Student: I have a nanobody posed against a bacterial protein of the dTDP-4-dehydrorhamnose 3,5-epimerase family, and I want to learn what improves it.
Target: MQVQKTSIPGCYQLIPLHFTDNRGSFIKTFHQQEFAQNGLETNFVESYYSISNQRVLRGLHFQVPPWDNIKLIYCLQGKVMDVVVDLRTGSPTYGKYEIFQLDSEKPGIIYIPSGVAHGFYVETGTAIMVYMSTRVHSPQHDAGIHWKSLTIPWSDPNPIISKRDQQLPLFDHISSPFRFSDTIDHN
Starting nanobody: EVQLVESGGGLVQAGDSLRLSCTASGRTEYIEITAWFRQAPGKEREFVSVIKHLVRTTDYADSVRGRFSISADSAKNTVYLQMNSLKPEDTAVYYCAVTSAVNIEDVESPEYYEHWGQGTQVTVSS

Backbone model:
Amino acid sequence: MQVQKTSIPGCYQLIPLHFTDNRGSFIKTFHQQEFAQNGLETNFVESYYSISNQRVLRGLHFQVPPWDNIKLIYCLQGKVMDVVVDLRTGSPTYGKYEIFQLDSEKPGIIYIPSGVAHGFYVETGTAIMVYMSTRVHSPQHDAGIHWKSLTIPWSDPNPIISKRDQQLPLFDHISSPFRFSDTIDHN
Amino acid sequence: EVQLVESGGGLVQAGDSLRLSCTASGRTEYIEITAWFRQAPGKEREFVSVIKHLVRTTDYADSVRGRFSISADSAKNTVYLQMNSLKPEDTAVYYCAVTSAVNIEDVESPEYYEHWGQGTQVTVSS
Repeated sequence: MQVQKTSIPGCYQLIPLHFTDNRGSFIKTFHQQEFAQNGLETNFVESYYSISNQRVLRGLHFQVPPWDNIKLIYCLQGKVMDVVVDLRTGSPTYGKYEIFQLDSEKPGIIYIPSGVAHGFYVETGTAIMVYMSTRVHSPQHDAGIHWKSLTIPWSDPNPIISKRDQQLPLFDHISSPFRFSDTIDHN
Repeated sequence: EVQLVESGGGLVQAGDSLRLSCTASGRTEYIEITAWFRQAPGKEREFVSVIKHLVRTTDYADSVRGRFSISADSAKNTVYLQMNSLKPEDTAVYYCAVTSAVNIEDVESPEYYEHWGQGTQVTVSS
């Protein structure tokens, strides 16, 4: 497994081993010992997936403390523009975003630390996005910022968005509960 | 844990003003909603005002709307309740309460608040 830094401290791109033979492919998305050896969190307690039509945009979501979580995400089917936003006050990248092109034909995993919001836009076909989390879902702690925050260059000016996501506040209108810790990048 | 200490109560005349303070310590990053409640002798605890920190919104019980104002100073971990044009009916023990939740069904219901202060007495004489 390769661990690649992103511009956002503690946010990584993970390139899993991709094993192919005459039956198809095998991709190991989580392995406790490999994660521990790379200083990554290992206590993932919930997994789920979403199925989203073309032009759907979901996000930008996070859970607030004490239900804040670390997430693993990957695209099992389709192609998405994936976005993370650093909400950690005191981070060198506070209020910055990074964009990933996730494609089911190129195995890649995004490791998203606590205090980083996440969303995606489905570029082609139906997308299946798989999540693993270090916390169970808490509806009472589930929050987000509006997709038009921070002039994020979404390729579609009129995506398909849930009523909930349309009502999320802009980044400039929130007071973030997250604080950056220097130890995240040094482990 | 989160710990809350109210202050600023006292005895005043009808028409006077008071400012209550609620100072938080401990895990203050766990505070998303702060509310004031009050309890008069022989009555149930009632909602007064709320501030939602993430989205920076406030709301008030109808009985105090236009007279009371809630605000926050995040640098001091303190939420204020400015009480103007006080009436004898405002006489109560005032409590601050907090929750880490951003989505609760009823901000006016005490059952959704995780931590409470010990209260400060406000007495308004006629």
How does it sit?

Tutor: Numbering simply runs along each chain. Everything here, structures and outcomes alike, is computed rather than measured, so real binding may turn out differently.

In the model, all three CDR loops of the binder touch the target. In CDR1, Tyr30 lies against target Pro65 and Pro66. In CDR2, Leu54 packs on target Ile174 and its backbone hydrogen-bonds to the backbone of Ser175, while the Arg56 side chain hydrogen-bonds to the backbone of Ile174. CDR3 covers a helix and the strand after it: Ser100 hydrogen-bonds to His141, Ala101 packs on Gln140, and Val102 packs on Val64 and His141. Val102 and Asn103 both pair backbone to backbone with Gln140, and the Asn103 side chain also reaches the backbone of Pro139 and Asp142.

Student: Take I104F, in CDR3. Is predicted binding to the target higher or lower after it?

Tutor: Lower, by the prediction, so the parent stays as it is. Ile104 only grazes target Gln140. The model finds no dependable placement for Phe104, so the contacts don't explain the loss; the larger ring may simply be hard to fit.

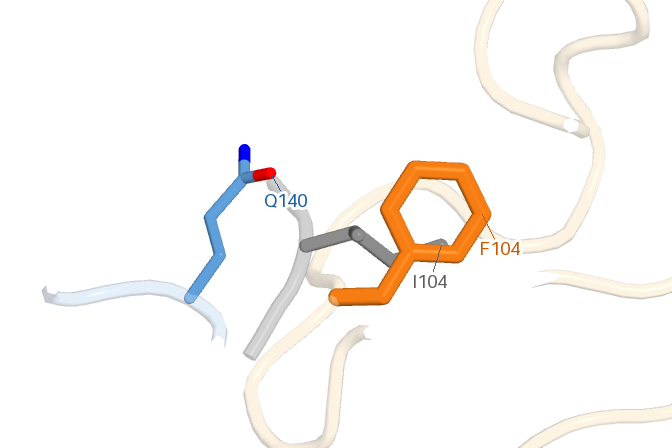
Close-up of I104F near target Gln140, with the old side chain in gray, the new one in orange and the target in blue. Throughout, dashed lines are the polar contacts of just the one model drawn; only those that persist from model to model count as bonds in the text.

Student: Now D106S, also in CDR3. How does it change binding?

Tutor: It is predicted to boost binding, and D106S joins the parent. Neither Asp106 nor Ser106 holds a steady contact with the target, so the contacts can't say why. The swap does remove a negative charge, which may matter indirectly.

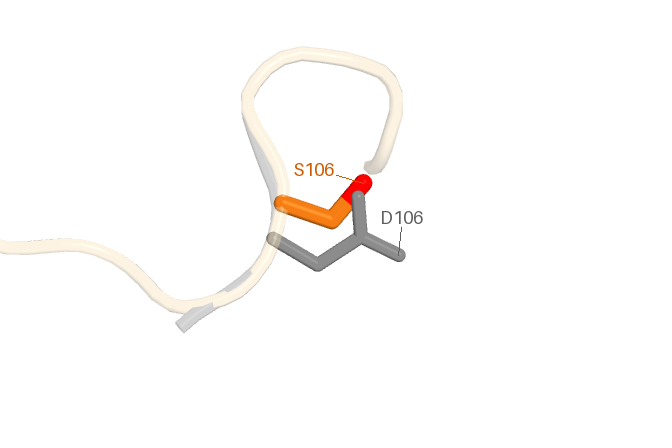
Close-up of D106S, with no target residue near enough to be drawn.

Student: Next is E29D, in CDR1. Gain, loss or no change?

Tutor: A predicted gain, and the parent now carries E29D too. Glu29 packs on target Pro65; the shorter Asp29 only brushes Pro65 and Pro177. Elsewhere, Arg56 now packs on Ser175. Less contact at position 29 itself doesn't account for a gain, so the cause stays open. The negative charge is kept; only the length changes.

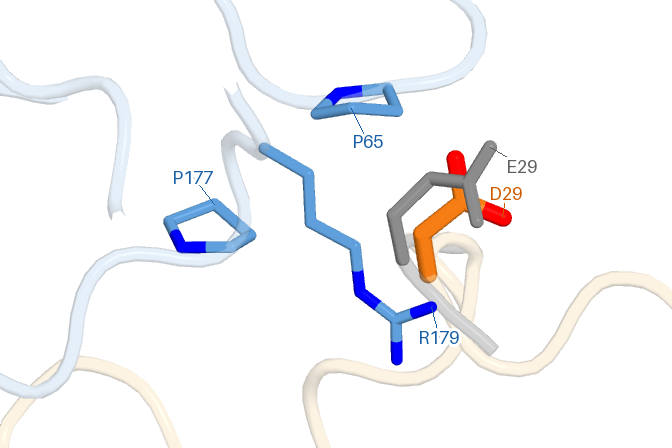
Close-up of E29D beside target Pro65, Pro177 and Arg179.

Student: And E32Q, also in CDR1? Is that variant an improvement or a regression over the parent?

Tutor: An improvement, as modelled, so E32Q is carried forward. Glu32 and Gln32 pack on the same two target residues, Val64 and Pro177. What changes is charge: an uncharged side chain probably sits more comfortably against these nonpolar neighbours.

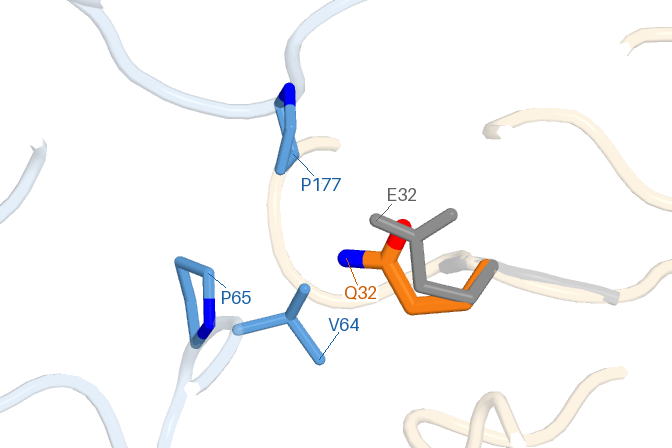
Close-up of E32Q against target Val64, Pro65 and Pro177.

Student: Here are two swaps together: D29M in CDR1 and L54W in CDR2. Is the pair an upgrade?

Tutor: No, a large predicted downgrade, and the parent is unchanged. Yet Trp54 gains contacts, packing on target Phe62, Ala143, Pro169 and Ile174 and keeping its backbone bond to Ser175. Val55 also picks up Pro169. Met29 just skims Pro177 and Arg179, and Gln32 loses its packing on Pro177. The design can't tell us which swap does the harm, but it shows that more contact need not mean better predicted binding.

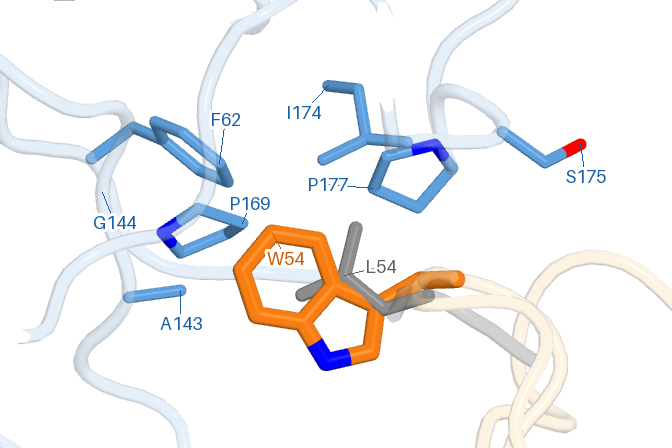
Close-up of L54W among target Phe62, Ala143, Pro169, Ile174 and neighbouring residues.

Student: Another pair: Y30R in CDR1 with S100L in CDR3. Is predicted binding higher or lower?

Tutor: Much lower, and the parent stands. In the parent, Tyr30 packs on target Pro65 and Pro66, while Ser100 touches Pro66 and hydrogen-bonds to His141. Neither Arg30 nor Leu100 gets a trustworthy placement. The pair gives up an aromatic ring and a hydroxyl, but blame can't be divided from this design alone.

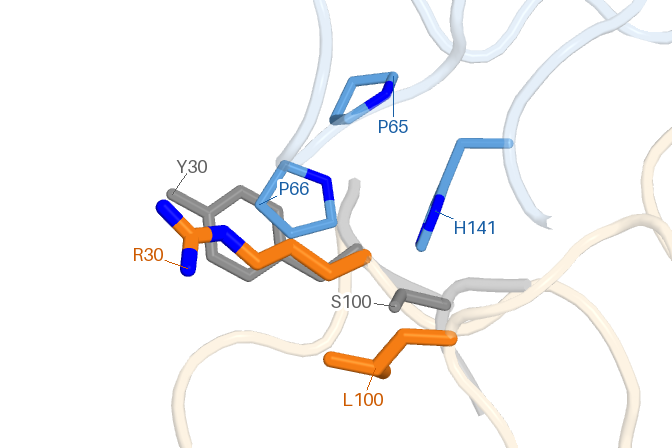
Close-up of Y30R and S100L near target Pro65, Pro66 and His141.

Student: Then S100P by itself. How does it change binding, briefly?

Tutor: It is predicted to erode binding, so the parent is kept. Pro100 still packs on target Pro66, but the hydrogen bond to His141 is gone. Proline's side chain has no polar group to replace serine's hydroxyl, which is a likely reason for the loss.

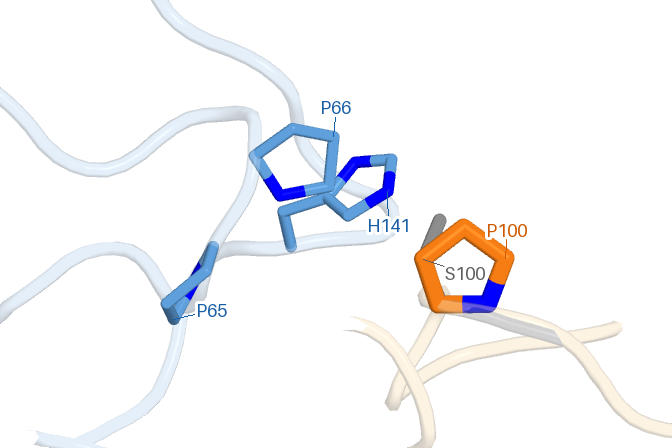
Close-up of S100P beside target Pro65, Pro66 and His141.

Student: Back in CDR1, D29F. Gain, loss or no change?

Tutor: A large predicted loss; the parent doesn't move. Phe29 grazes the same target residues as Asp29, Pro65 and Pro177, and Gln32 no longer packs on Pro177. A big nonpolar ring that finds no firm packing is probably a poor trade for a small charged side chain.

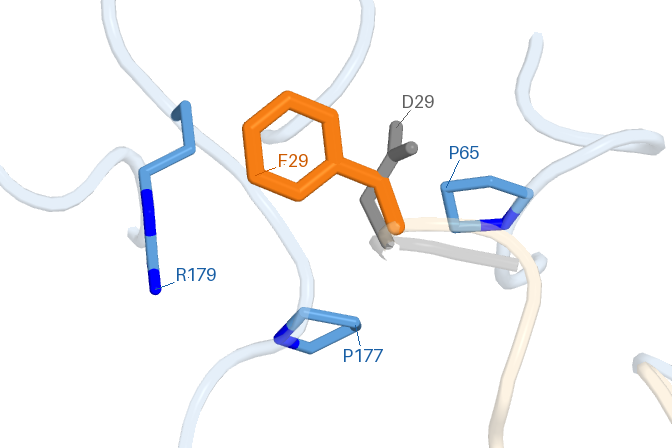
Close-up of D29F near target Pro65, Pro177 and Arg179.

Student: S100D, in CDR3. Improvement or regression over the parent?

Tutor: A severe regression, by the prediction, and the parent remains. Ser100 offers contact with target Pro66 and a hydrogen bond to His141; Asp100 has no reliable placement, so there are no new contacts to compare. The added negative charge may be unwelcome here, though that is only an inference.

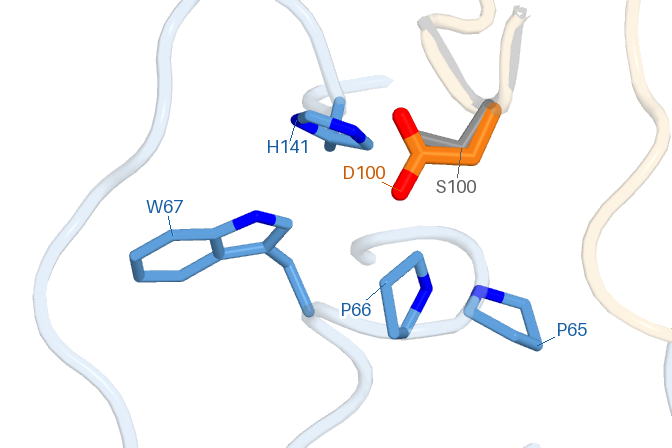
Close-up of S100D laid onto the parent's pose, with target Pro65, Pro66, Trp67 and His141.

Student: What about Y30D, in CDR1? Is it an upgrade?

Tutor: No, a predicted downgrade, and the parent holds. Tyr30 packs on both target prolines, 65 and 66; Asp30 keeps only Pro66, and Gln32 loses Pro177. A small charged group likely can't replace an aromatic ring on a proline surface.

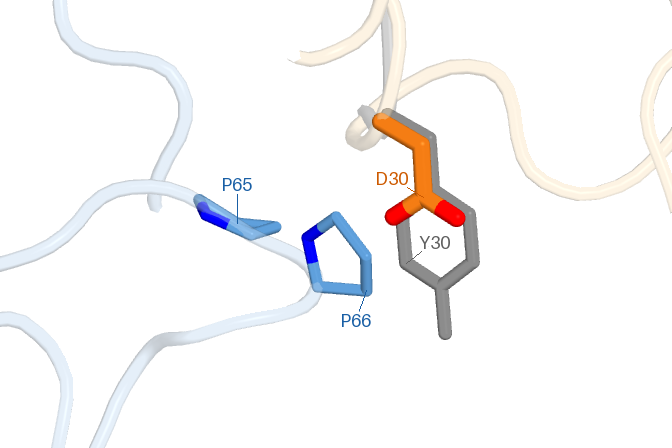
Close-up of Y30D against target Pro65 and Pro66.

Student: And Y30R alone, without the change at 100? Higher or lower?

Tutor: Far lower, as predicted, so the parent stays. Arg30 has no dependable placement, and Tyr30's packing on target Pro65 and Pro66 can't be counted on. Losing the aromatic ring again looks like the likely cost. This also shows that Y30R is harmful without S100L, although what S100L adds remains unknown.

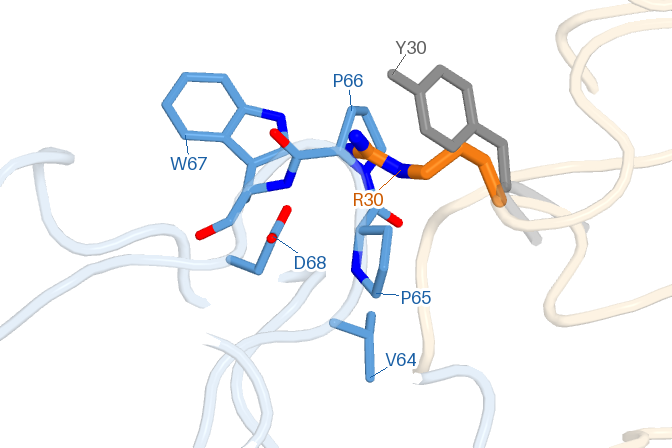
Close-up of Y30R laid onto the parent's pose, with target Val64, Pro65, Pro66, Trp67 and Asp68.

Student: S100H, in CDR3. What does it do to binding?

Tutor: It weakens it, in the model, and the parent is retained. His100 still packs on target Pro66 but loses the hydrogen bond to His141. Gln32 gains a side-chain hydrogen bond to the backbone of Pro65 and gives up its packing on Pro177. Histidine is polar too, so the bulkier ring may suit this spot less well than small serine.

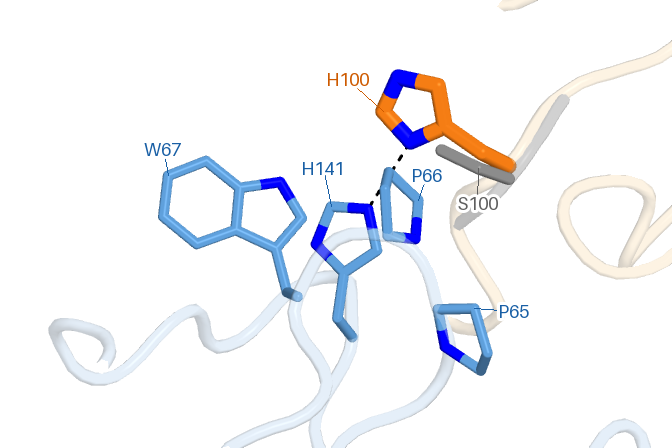
Close-up of S100H near target Pro65, Pro66, Trp67 and His141.

Student: Q32R, in CDR1. Gain, loss or no change?

Tutor: A large loss is predicted, so the parent keeps Gln32. Arg32 still packs on target Val64 and Pro177, and even adds a hydrogen bond to the backbone of Pro65. The positive charge is the likely problem, since this mostly nonpolar spot also favors Gln over negatively charged Glu.

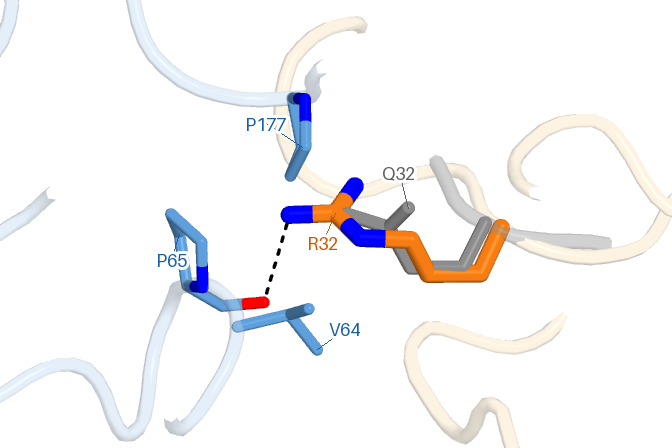
Close-up of Q32R beside target Val64, Pro65 and Pro177.

Student: Two at once again: Q32W in CDR1 and R56N in CDR2. Improvement or regression?

Tutor: A marked regression, by the prediction; the parent is unchanged. Trp32 packs on target Val64 and Pro177 and hydrogen-bonds to the backbone of Pro65. Asn56 makes no steady contact, where Arg56 at least skims the stretch from Asp172 to Ser175. Leu54 trades Ile174 for Pro177, Val55 gains Pro169, and Ser100 loses its bond to His141. Asparagine's shorter reach may contribute, but the two swaps can't be separated.

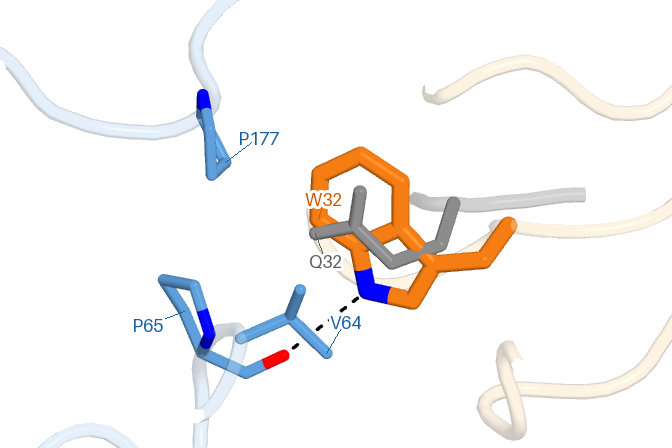
Close-up of Q32W against target Val64, Pro65 and Pro177.

Student: L54I, in CDR2. Is it an upgrade?

Tutor: More of a sidegrade: predicted binding is about the same, and the parent stays. Ile54 keeps its packing on target Ile174 and its backbone bond to Ser175, and adds Pro177. Arg56 now packs on Ile174, while Gln32 loses Pro177. Leucine and isoleucine are similar in size and equally nonpolar, which fits the even result.

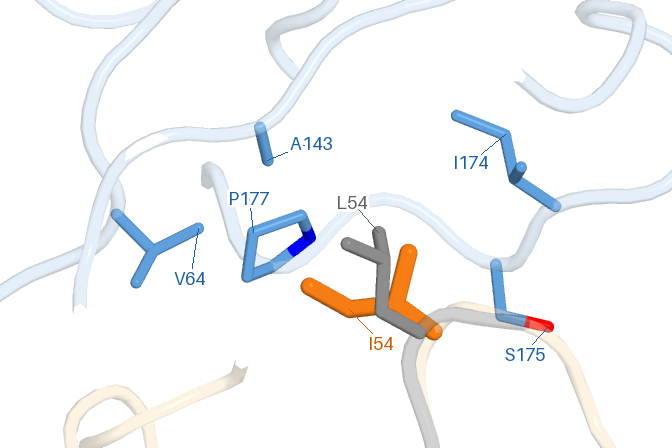
Close-up of L54I near target Ile174, Ser175, Pro177 and their neighbours.

Student: V55Y in CDR2 together with V102W in CDR3. Is predicted binding higher or lower?

Tutor: Far lower, so the parent is kept. Tyr55 does gain: it packs on target Pro169 and Ile174 and hydrogen-bonds to the backbone of Gly144. Trp102 keeps its backbone bond to Gln140 but swaps Val64 and His141 for Ala143. Ser100 loses His141, and Asn103 loses the backbone of Asp142. Trp102's bulk may be disturbing CDR3, though the pair leaves that unproven.

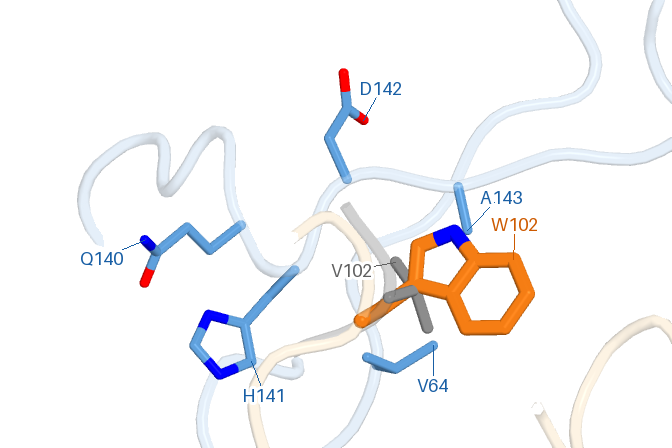
Close-up of V102W near target Val64, Gln140, His141, Asp142 and Ala143.

Student: L54F in CDR2 with Y112E in CDR3. How does the pair change binding?

Tutor: It is predicted to boost binding, and both swaps enter the parent. Phe54 packs on target Phe62, Ala143, Pro169 and Ile174 and keeps the backbone bond to Ser175. Val55 gains Pro169, and Arg56 packs on Ile174. Glu112 merely grazes Gln140, where Tyr112 has no steady contact. The wider nonpolar packing of Phe54 may help, but neither swap is tested alone.

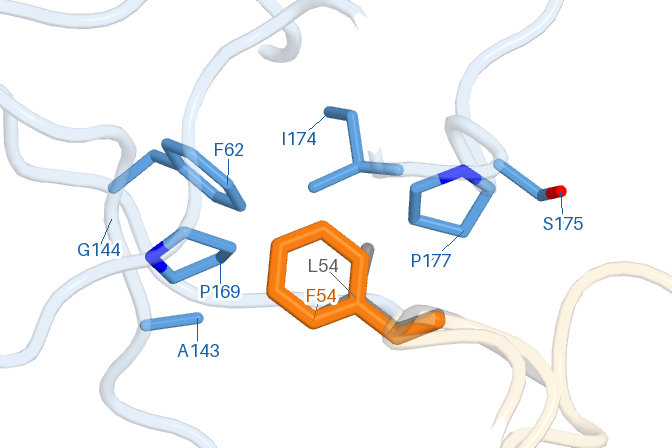
Close-up of L54F among target Phe62, Ala143, Pro169, Ile174 and neighbouring residues.

Student: So which design ends up best?

Tutor: This last one, with E29D, E32Q, L54F, D106S and Y112E. It is predicted to bind far better than the starting nanobody.
Final nanobody: EVQLVESGGGLVQAGDSLRLSCTASGRTDYIQITAWFRQAPGKEREFVSVIKHFVRTTDYADSVRGRFSISADSAKNTVYLQMNSLKPEDTAVYYCAVTSAVNIESVESPEEYEHWGQGTQVTVSS

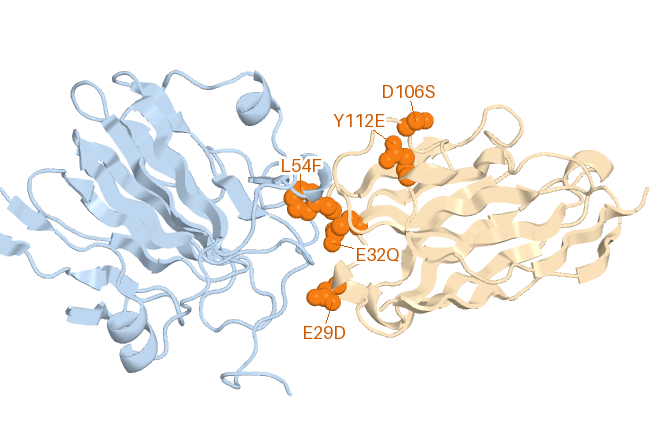
The whole final complex, with the target in pale blue, the binder in pale orange and the changed side chains as orange spheres.

Student: What does this target want from a binder, then?

Tutor: The predictions favor an aromatic ring at binder position 30, on target Pro65 and Pro66; Asp and Arg both fare worse there. At 32, facing Val64 and Pro177, they favor neutral, polar Gln over either charge; Trp is tested only alongside R56N. At 29, short, acidic Asp does best, and Phe is strongly disfavored.

At 54, a nonpolar side chain suits the pocket around Ile174. Leu and Ile come out even, and Phe looks promising, but its gain arrives with Y112E, just as Trp's failure arrives with D29M. Arg56 is worth keeping for its contacts with the loop from Asp172 to Ser175, though no swap tests it alone.

In CDR3, keep Ser100: small and neutral, it bonds to His141, and Pro, His and Asp all score worse in its place. Val102 and Asn103 anchor the loop on Gln140, and the one design that alters Val102 does poorly, with V55Y alongside. Avoid Phe at 104. Away from direct contact, D106S helps for reasons the contacts don't show.

Above all, don't just count contacts: several swaps here add them and are still predicted to bind worse.